# Fitting a minibinder to a phage tail assembly chaperone

The site poses a problem of mixed chemistry: a loop that sets isoleucine and proline among polar residues lies beside helices displaying tyrosines and both kinds of charge. A binder has to cover the nonpolar surfaces while leaving the polar groups partnered or in water. The target is the phage tail assembly chaperone protein (TAC) from Salibacterium, or possibly one domain of it. Every structure and outcome here is predicted, and none is measured.

Target sequence: MAKQGKITVNGQEYTVQHPGAMWYLELNDRHRASNGIPNQAPYARELIEEVVKQPKLSVEDFQEDILGLQEAVKAIERFLGERPNQGTTESDRGKGLETDSE

Starting minibinder, 81 residues: SREERIRRVGRIAQDVFQRFQFRSDVSDGEIERAARREFEAAGVVTRDELDDIVDIIIYAKNEDDFLLFLQKLRGALEALQ

The two are predicted to dock like this:
């Protein structure tokens, strides 16, 4: 079962599912513009619509709420960046990442 | 060509940003040194252009905001000579 988590956007909680590291790299490639970087809108649309599972969330649900859309994308990206090794004390270092190289 | 230069600059900047995107505890200095190393090796920006791009990478990383990074970088790419 793929990793799942929870995020909160505008006070509403959503279940999210990690689509895989390769999927994220491919997302960036699929939406790359001629200037070499991804276009924001199709990137945000696919990210939200693919990663958020329940309740469903679409970019159109934000309407004029630009900040809400930005916060949703940030919350999803934070979830995607979480290391899978959540339940151990990192001895090696660190409880999470707080003691890696400062 | 100018178009190839823009594309090359955009890809390097994104690669540098994403090297640090999900790391927590990265200093501005580490980011700056990495960006300068990559761009100097590629030789595709002036010093002033590089300074602007480094500022964008650091600011967006400190905000944890990839969309902001893309927005600001697009403006910098449009401004390349």
């Amino acid at each position: 079962m793929a990793k799942q988590g929870k995020i909160t956007v505008n006070g509403q909680e959503y279940t999210v599912q990690h689509p895989g590291a390769m999927w994220y790299l491919e997302l960036n490639d699929r939406h790359r513009a001629s200037n070499g970087i991804p276009n924001q809108a199709p990137y945000a649309r696919e990210l939200i619509e693919e990663v958020v599972k329940q309740p469903k969330l679409s970019v159109e649900d934000f309407q004029e709420d630009i900040l809400g859309l930005q916060e949703a994308v940030k919350a999803i990206e934070r979830f995607l960046g979480e290391r899978p090794n959540q339940g151990t004390t990192e001895s090696d270092r660190g409880k999470g990442l707080e003691t890696d190289s400062e | 060509s100018r178009e190839e230069r823009i594309r090359r600059v955009g890809r390097i900047a994104q690669d540098v940003f994403q090297r640090f995107q999900f790391r927590s505890d990265v200093s501005d200095g580490e980011i700056e040194r990495a960006a300068r190393r990559e761009f100097e090796a590629a030789g595709v920006v002036t010093r002033d252009e590089l300074d602007d791009i480094v500022d964008i990478i650091i600011y967006a990383k400190n905000e944890d905001d990839f969309l902001l990074f893309l927005q600001k970088l697009r403006g910098a790419l449009e401004a390349l000579q």

Target residues are always labelled as such; all others belong to the binder. In the starting model, helix 1 runs from target Asn35 past target Arg32 and Asn28 to target Tyr24, with Phe22 in the loop just beyond. Helix 4 lies along target Ile37, Pro38, Gln40 and Tyr43. The starting sequence serves as the best design so far until another replaces it.

## The helices flanking the target loop

Design 1 // p.Arg7Gln, p.Gly10Ser, p.Gln18Ile // probably a far worse binder. All three lie in helix 1. Beforehand, Arg7 rests against target Asn35, Gly10 grazes target Asn35 and Ile37, and Gln18 just reaches target Tyr24 and Asn28. Afterwards, the binder cannot be placed reliably, so its new contacts are unknown. Serine may crowd a spot where glycine leaves room, but its effect cannot be separated from the others.

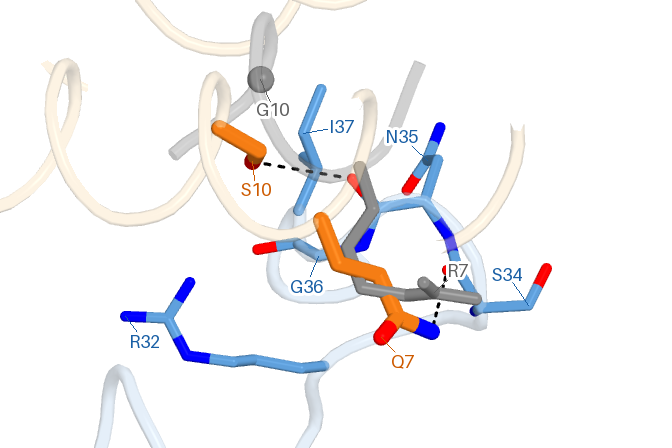
Close-up of p.Arg7Gln and p.Gly10Ser, with old side chains in gray, new ones in orange, and target residues including Asn35 and Ile37 in blue. Only one of the repeated predictions is pictured each time, with dashes for its possible hydrogen bonds; the discussion ignores those that don't recur across predictions.

Predicted consequence of p.Gly10Asn, p.Glu30Arg and p.Arg74Gln in design 2: greatly weakened binding. Glu30, in helix 2, has no lasting contact with the target, whereas Arg74, in helix 4, hydrogen-bonds to target Gln40. No dependable complex emerges with the substitutions. Crowding at position 10 is again plausible, though the charge reversal at 30 or the shorter side chain at 74 could contribute.

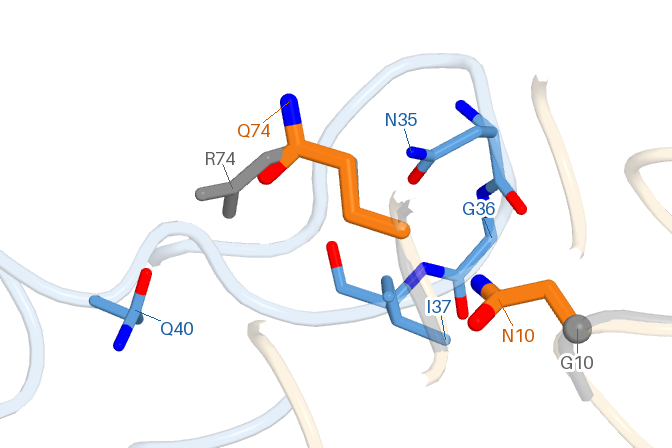
The substitutions p.Arg74Gln and p.Gly10Asn, overlaid on the earlier pose beside target Asn35, Gly36, Ile37 and Gln40.

It is through p.Gln18Lys, p.Arg74Gln and p.Leu77Phe that design 3 is made, and its predicted affinity falls steeply. Lys18 gains a hydrogen bond to target Tyr24, while Gln21 loses its own. Gln74 lies against target Ile37, giving up the bond to target Gln40. In helix 4, Leu77 covers target Asn35 and Ile37, but Phe77 keeps only the asparagine. The binder also shifts, parting Asp65 from target Lys74 and breaking the backbone hydrogen bond between Leu67 and target Gln40. The new contacts apparently do not repay these losses.

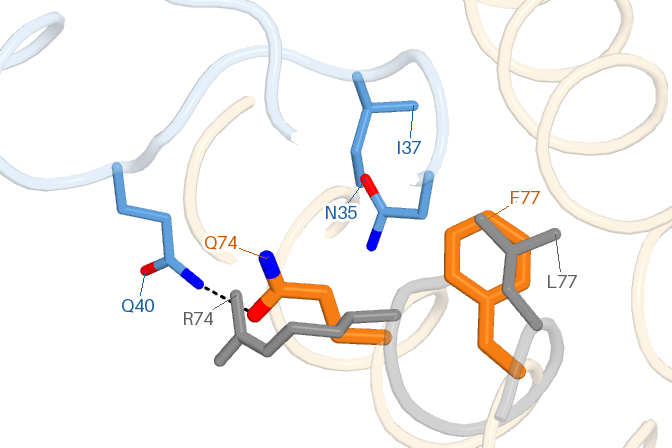
The substitutions p.Arg74Gln and p.Leu77Phe with target Asn35, Ile37 and Gln40.

## The tyrosines and the nonpolar patch

If p.Glu30Tyr, p.Phe66Leu and p.Leu77His go ahead as design 4, the best design so far is expected to remain much the better binder. Phe66, at the start of helix 4, originally meets target Tyr43, while position 30 is outside the interface. The variant's placement is uncertain. Leucine removes an aromatic ring, and histidine brings polarity to a position facing target Ile37; either could loosen the packing.

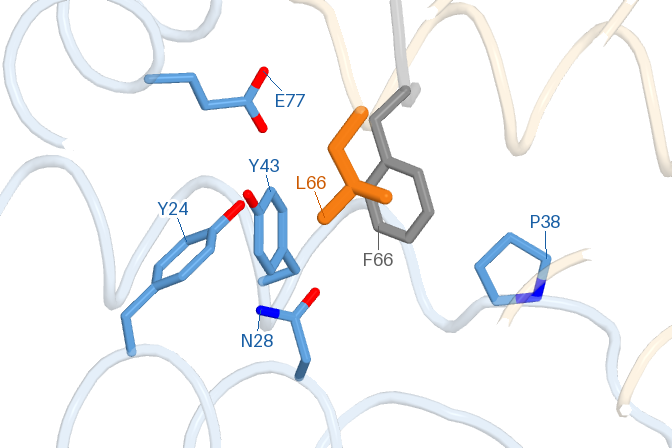
The substitution p.Phe66Leu among target Tyr24, Pro38, Tyr43 and Glu77.

Assessed p.Gln14Asp, p.Gln18Glu and p.Phe22Tyr; design 5 is predicted to fall far below the best design so far. Gln14 originally hydrogen-bonds to target Asn28 and Arg32 and touches target Pro38, while Phe22 nestles against target Tyr24, Glu77 and Gly81. No trustworthy arrangement is found for the variant. Aspartate is shorter than glutamine and lacks its hydrogen-bond donor, and both new carboxylates are costly to strip of water. The tyrosine hydroxyl may also lack room.

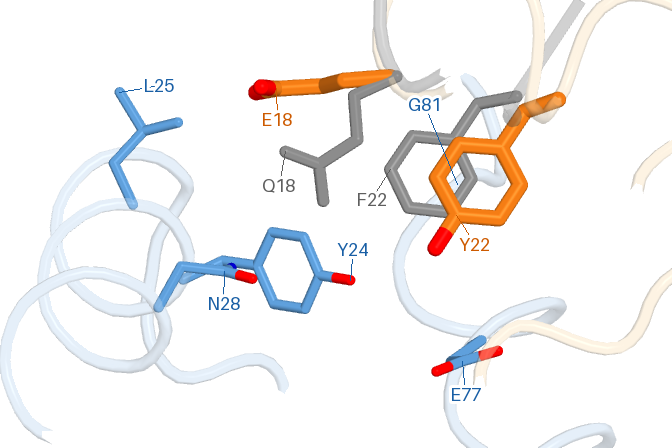
The substitutions p.Phe22Tyr and p.Gln18Glu, laid onto the earlier pose near target Tyr24, Asn28, Glu77 and Gly81.

Tried p.Leu70Glu, p.Leu73Met and p.Leu77Pro in design 6; binding drops sharply, per model. These leucines form a nonpolar stripe on helix 4 against target Ile37, with Leu70 also reaching target Pro38 and Gln40. The altered binder finds no convincing position. Glutamate puts a charge in the stripe and proline interrupts helical hydrogen bonding, so both seem likelier causes than the conservative methionine.

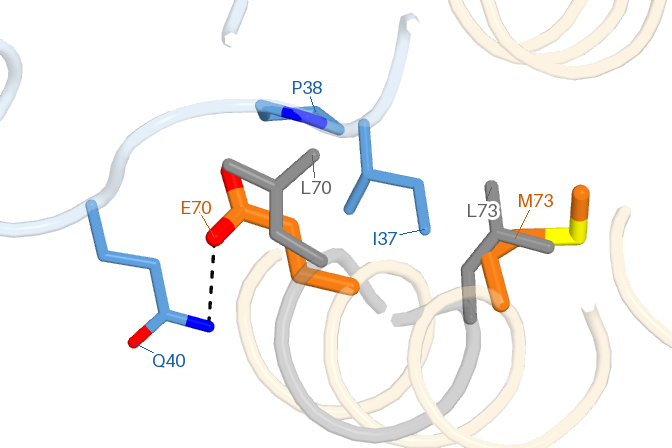
The substitutions p.Leu70Glu and p.Leu73Met facing target Ile37, Pro38 and Gln40.

## The polar rim of the loop

Design 7 // p.Gly10Phe, p.Arg11Val, p.Phe22Tyr // probably a much poorer binder. Arg11, in helix 1, lies against target Arg32 despite their shared positive charge. Valine would remove that repulsion, but it is short and less suited to a helix. With no reliable complex to inspect, any relief remains unseen; a bulky ring at position 10 or the hydroxyl at 22 may outweigh it.

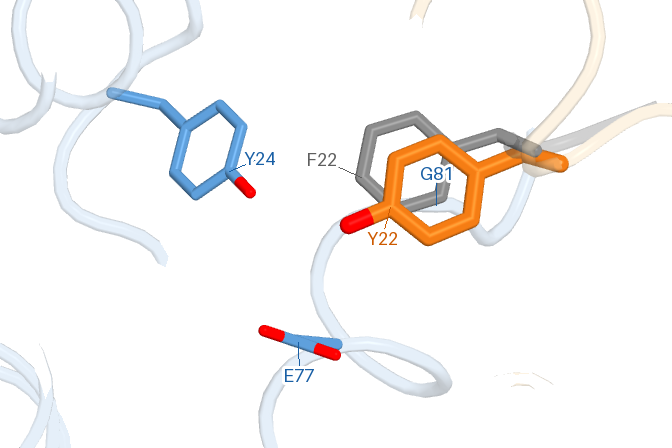
The substitution p.Phe22Tyr, superimposed on the earlier pose with target Tyr24, Glu77 and Gly81.

Computed consequence of p.Arg7Leu, p.Asp65Asn and p.Leu77Glu in design 8: much weaker binding. Arg7 and Leu77 both start against target Asn35, and Asp65, in the loop before helix 4, against target Lys74. The new contacts are unresolved. Asparagine removes a negative charge beside that lysine, and glutamate adds one beside nonpolar target Ile37, both plausibly unfavorable.

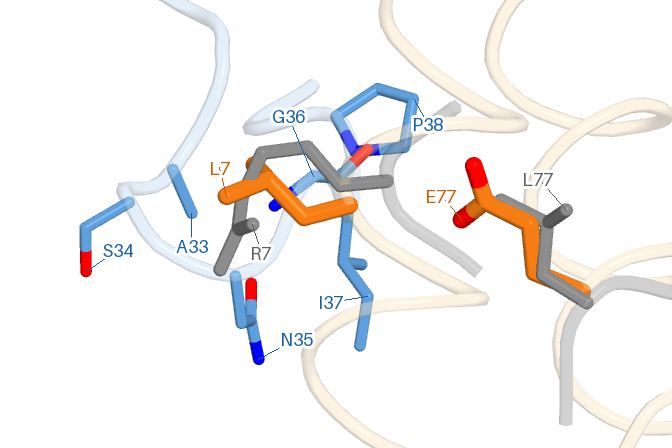
The substitutions p.Arg7Leu and p.Leu77Glu around target residues Ala33 to Pro38.

Design 9 modifies the binder through p.Arg11Tyr, p.Ser24Phe and p.Leu70Tyr, and its modelled affinity falls a long way. Ser24 is a loop residue without a steady partner, Arg11 adjoins target Arg32, and Leu70 fits among target Ile37, Pro38 and Gln40. The variant has no clear binding mode. A rigid tyrosine ring may fit poorly at position 70, though that substitution is not isolated.

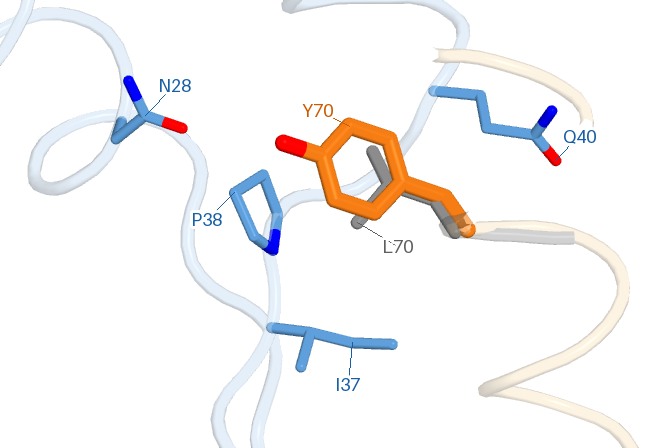
The substitution p.Leu70Tyr, placed on the earlier pose beside target Asn28, Ile37, Pro38 and Gln40.

If p.Arg47Gln, p.Arg74Ser and p.Ala79Thr go ahead as design 10, the best design so far is predicted to be outperformed as a binder. Positions 47, in helix 3, and 79, in helix 4, have no steady target contact before or after. Ser74 only brushes target Asn35 and Ile37, and both the Arg74 hydrogen bond and the Leu67 backbone hydrogen bond to target Gln40 disappear. The contacts do not explain the gain, but those bonds appear dispensable. All three substitutions are carried forward.

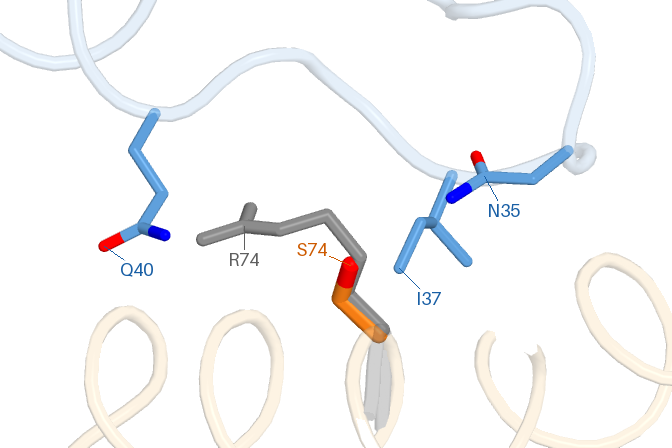
The substitution p.Arg74Ser with target Asn35, Ile37 and Gln40.

## Helix 4 and the binder loops

Assessed p.Arg11Glu, p.Asp65Ser and p.Leu70Met; design 11 is predicted to underperform design 10 by a wide margin. Arg11 now touches target Arg32 and Gly36, but Glu11 keeps only the glycine, without the salt bridge its charge might suggest. Ser65 leaves target Lys74 and skims target Glu77. Met70 retains target Pro38 but trades target Ile37 and Gln40 for target Tyr43.

Elsewhere, Glu63 and Asp64 gain salt bridges to target Lys74 and Arg78, respectively, and Phe66 gains a backbone hydrogen bond to target Glu77. However, Gln14 loses its bond to target Asn28, and Leu67 leaves target Tyr43. The added charge pairs seem unable to offset the losses, and design 10 stays.

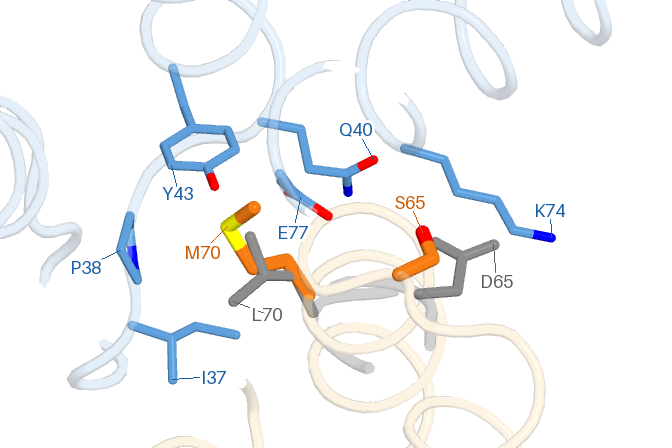
The substitutions p.Leu70Met and p.Asp65Ser near target Ile37, Pro38, Tyr43, Lys74 and Glu77.

Tried p.Gln21Asn, p.Leu67Thr and p.Leu70Ile in design 12; binding drops heavily, per model. Beforehand, Gln21 hydrogen-bonds to target Tyr24, Leu67 covers target Gln40, Tyr43 and Val73, and Leu70 sits on the target loop. No credible complex follows. Asparagine may be too short to reach, while threonine and isoleucine branch close to the backbone, which may spoil the fit of helix 4.

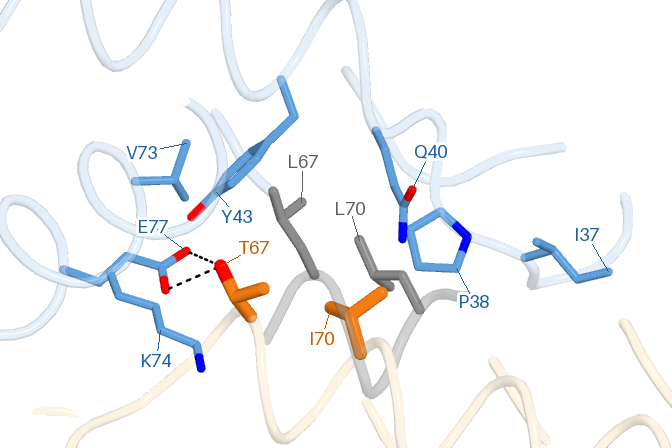
The substitutions p.Leu70Ile and p.Leu67Thr with target Ile37, Gln40, Tyr43 and Val73.

Design 13 // p.Arg23Lys, p.Phe66Ser, p.Leu67Glu // probably a far worse binder. Loop residue Arg23 has no persistent target contact, whereas Phe66 and Leu67 both lean on target Tyr43. The variant cannot be positioned with confidence. Glutamate at 67 would press a charge toward target Val73, a plausible penalty, and the serine cannot be judged separately here.

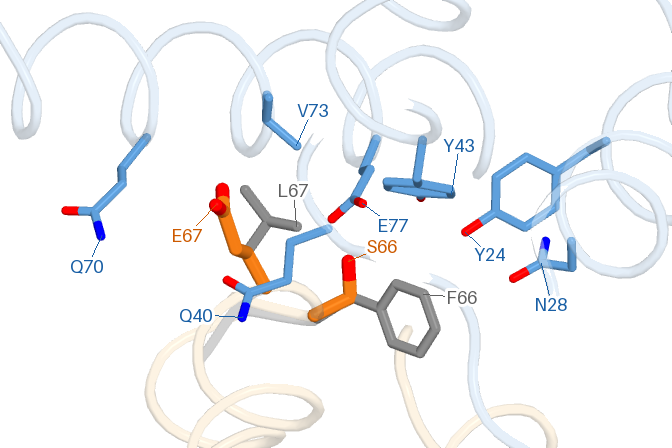
The substitutions p.Leu67Glu and p.Phe66Ser, overlaid on the earlier pose near target Gln40, Tyr43, Val73 and Glu77.

Expected consequence of p.Ser24Pro, p.Glu63Leu and p.Phe66Met in design 14: severely weakened binding. Ser24 has no steady contact to lose, Glu63 in helix 3 lightly touches target Lys74, and Phe66 meets target Tyr43. The resulting complex is too uncertain to interpret. Proline might distort the loop bearing Phe22, and leucine removes an acid near the target lysine.

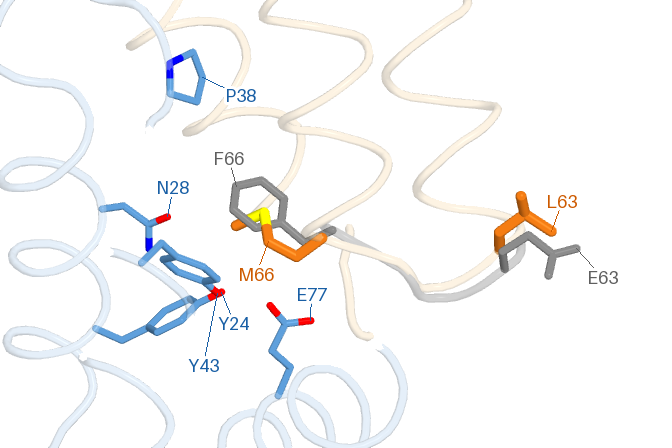
The substitutions p.Phe66Met and p.Glu63Leu, with target Tyr24, Tyr43 and Glu77 among the residues drawn.

It is through p.Phe66Ser, p.Leu70Met and p.Leu73Met that design 15 is made, and its predicted affinity rises. Ser66 keeps the contact with target Tyr43 and adds side-chain and backbone hydrogen bonds to target Glu77. Met70 holds target Ile37, Pro38 and Gln40 while extending to target Tyr43, and Met73 stays on target Ile37. Gln18 now packs against target Asn28, Gln21 against target Tyr24 and Phe22 against target Leu80, although Gln14 loses its bond to target Arg32.

A small serine and a flexible methionine may together let the binder settle closer. Each substitution has also appeared in a much poorer design, so the credit belongs to the combination, which is carried forward.

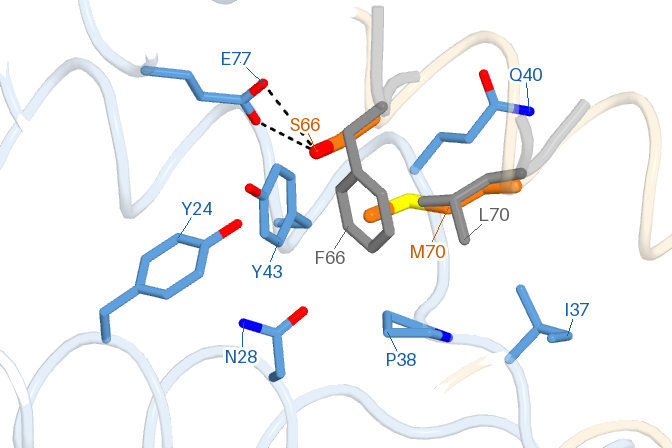
The substitutions p.Leu70Met and p.Phe66Ser among target Ile37, Pro38, Gln40, Tyr43 and Glu77.

If p.Gly10Ala, p.Phe22Ile and p.Glu63Lys go ahead as design 16, the best design so far is expected to remain by far the stronger binder. In design 15, Gly10 skirts target Asn35, Gly36 and Ile37, Phe22 spans target Tyr24, Glu77, Leu80 and Gly81, and Glu63 has a backbone hydrogen bond with target Lys74. The variant yields no dependable placement. Alanine may crowd the target loop, isoleucine may cover less than the ring, and lysine may repel target Lys74.

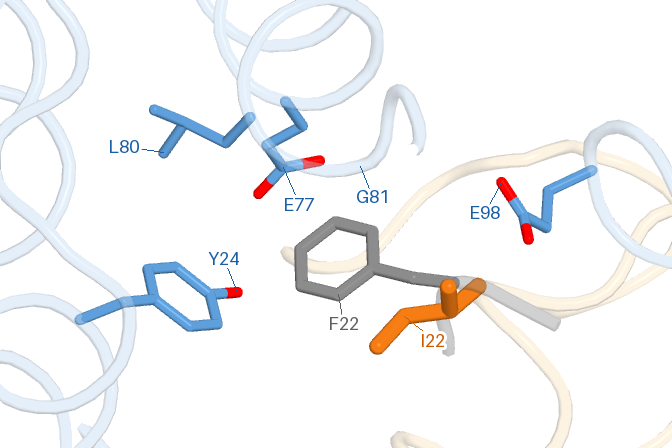
The substitution p.Phe22Ile beside target Tyr24, Glu77, Leu80 and Gly81.

## The whole interface

Design 15 is the best overall and is predicted to bind far better than the start. It carries p.Arg47Gln, p.Phe66Ser, p.Leu70Met, p.Leu73Met, p.Arg74Ser and p.Ala79Thr.

Final sequence: SREERIRRVGRIAQDVFQRFQFRSDVSDGEIERAARREFEAAGVVTQDELDDIVDIIIYAKNEDDSLLFMQKMSGALETLQ

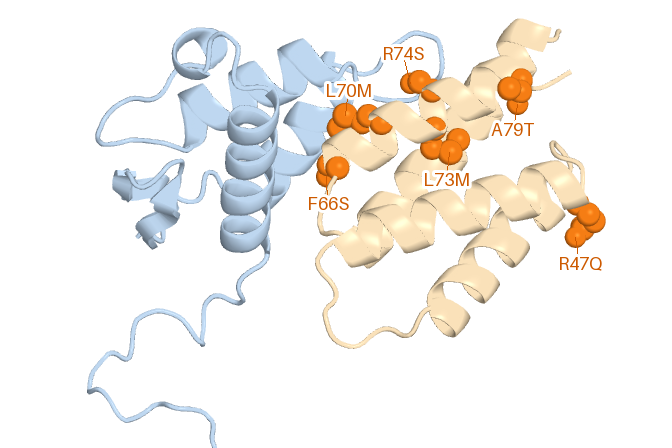
The final complex, with the target in pale blue, the binder in pale orange and side chains that differ from the start as orange spheres.

The predictions favor an aliphatic face on helix 4: Leu67 against target Tyr43 and Val73, and Met70, Met73 and Leu77 around target Ile37, joined by aromatic Phe69. Small polar residues suit its edges, with Ser66 bonding to target Glu77 and Ser74 to target Asn35. Helix 1 offers neutral amides, Gln14, Gln18 and Gln21, to target Asn28 and Tyr24, followed by the ring of Phe22. Acidic residues at 63 to 65 face target Lys74 and Arg78, with Asp64 forming a salt bridge to the arginine.

Because substitutions always come in groups, advice on single positions is inferred. The predictions favor keeping Gly10 and Phe22, and avoiding charge at 67, 70 and 77, rings at 70 and 77, and proline within helix 4. They also favor preserving the packing around target Ile37 over gaining polar contacts at its expense.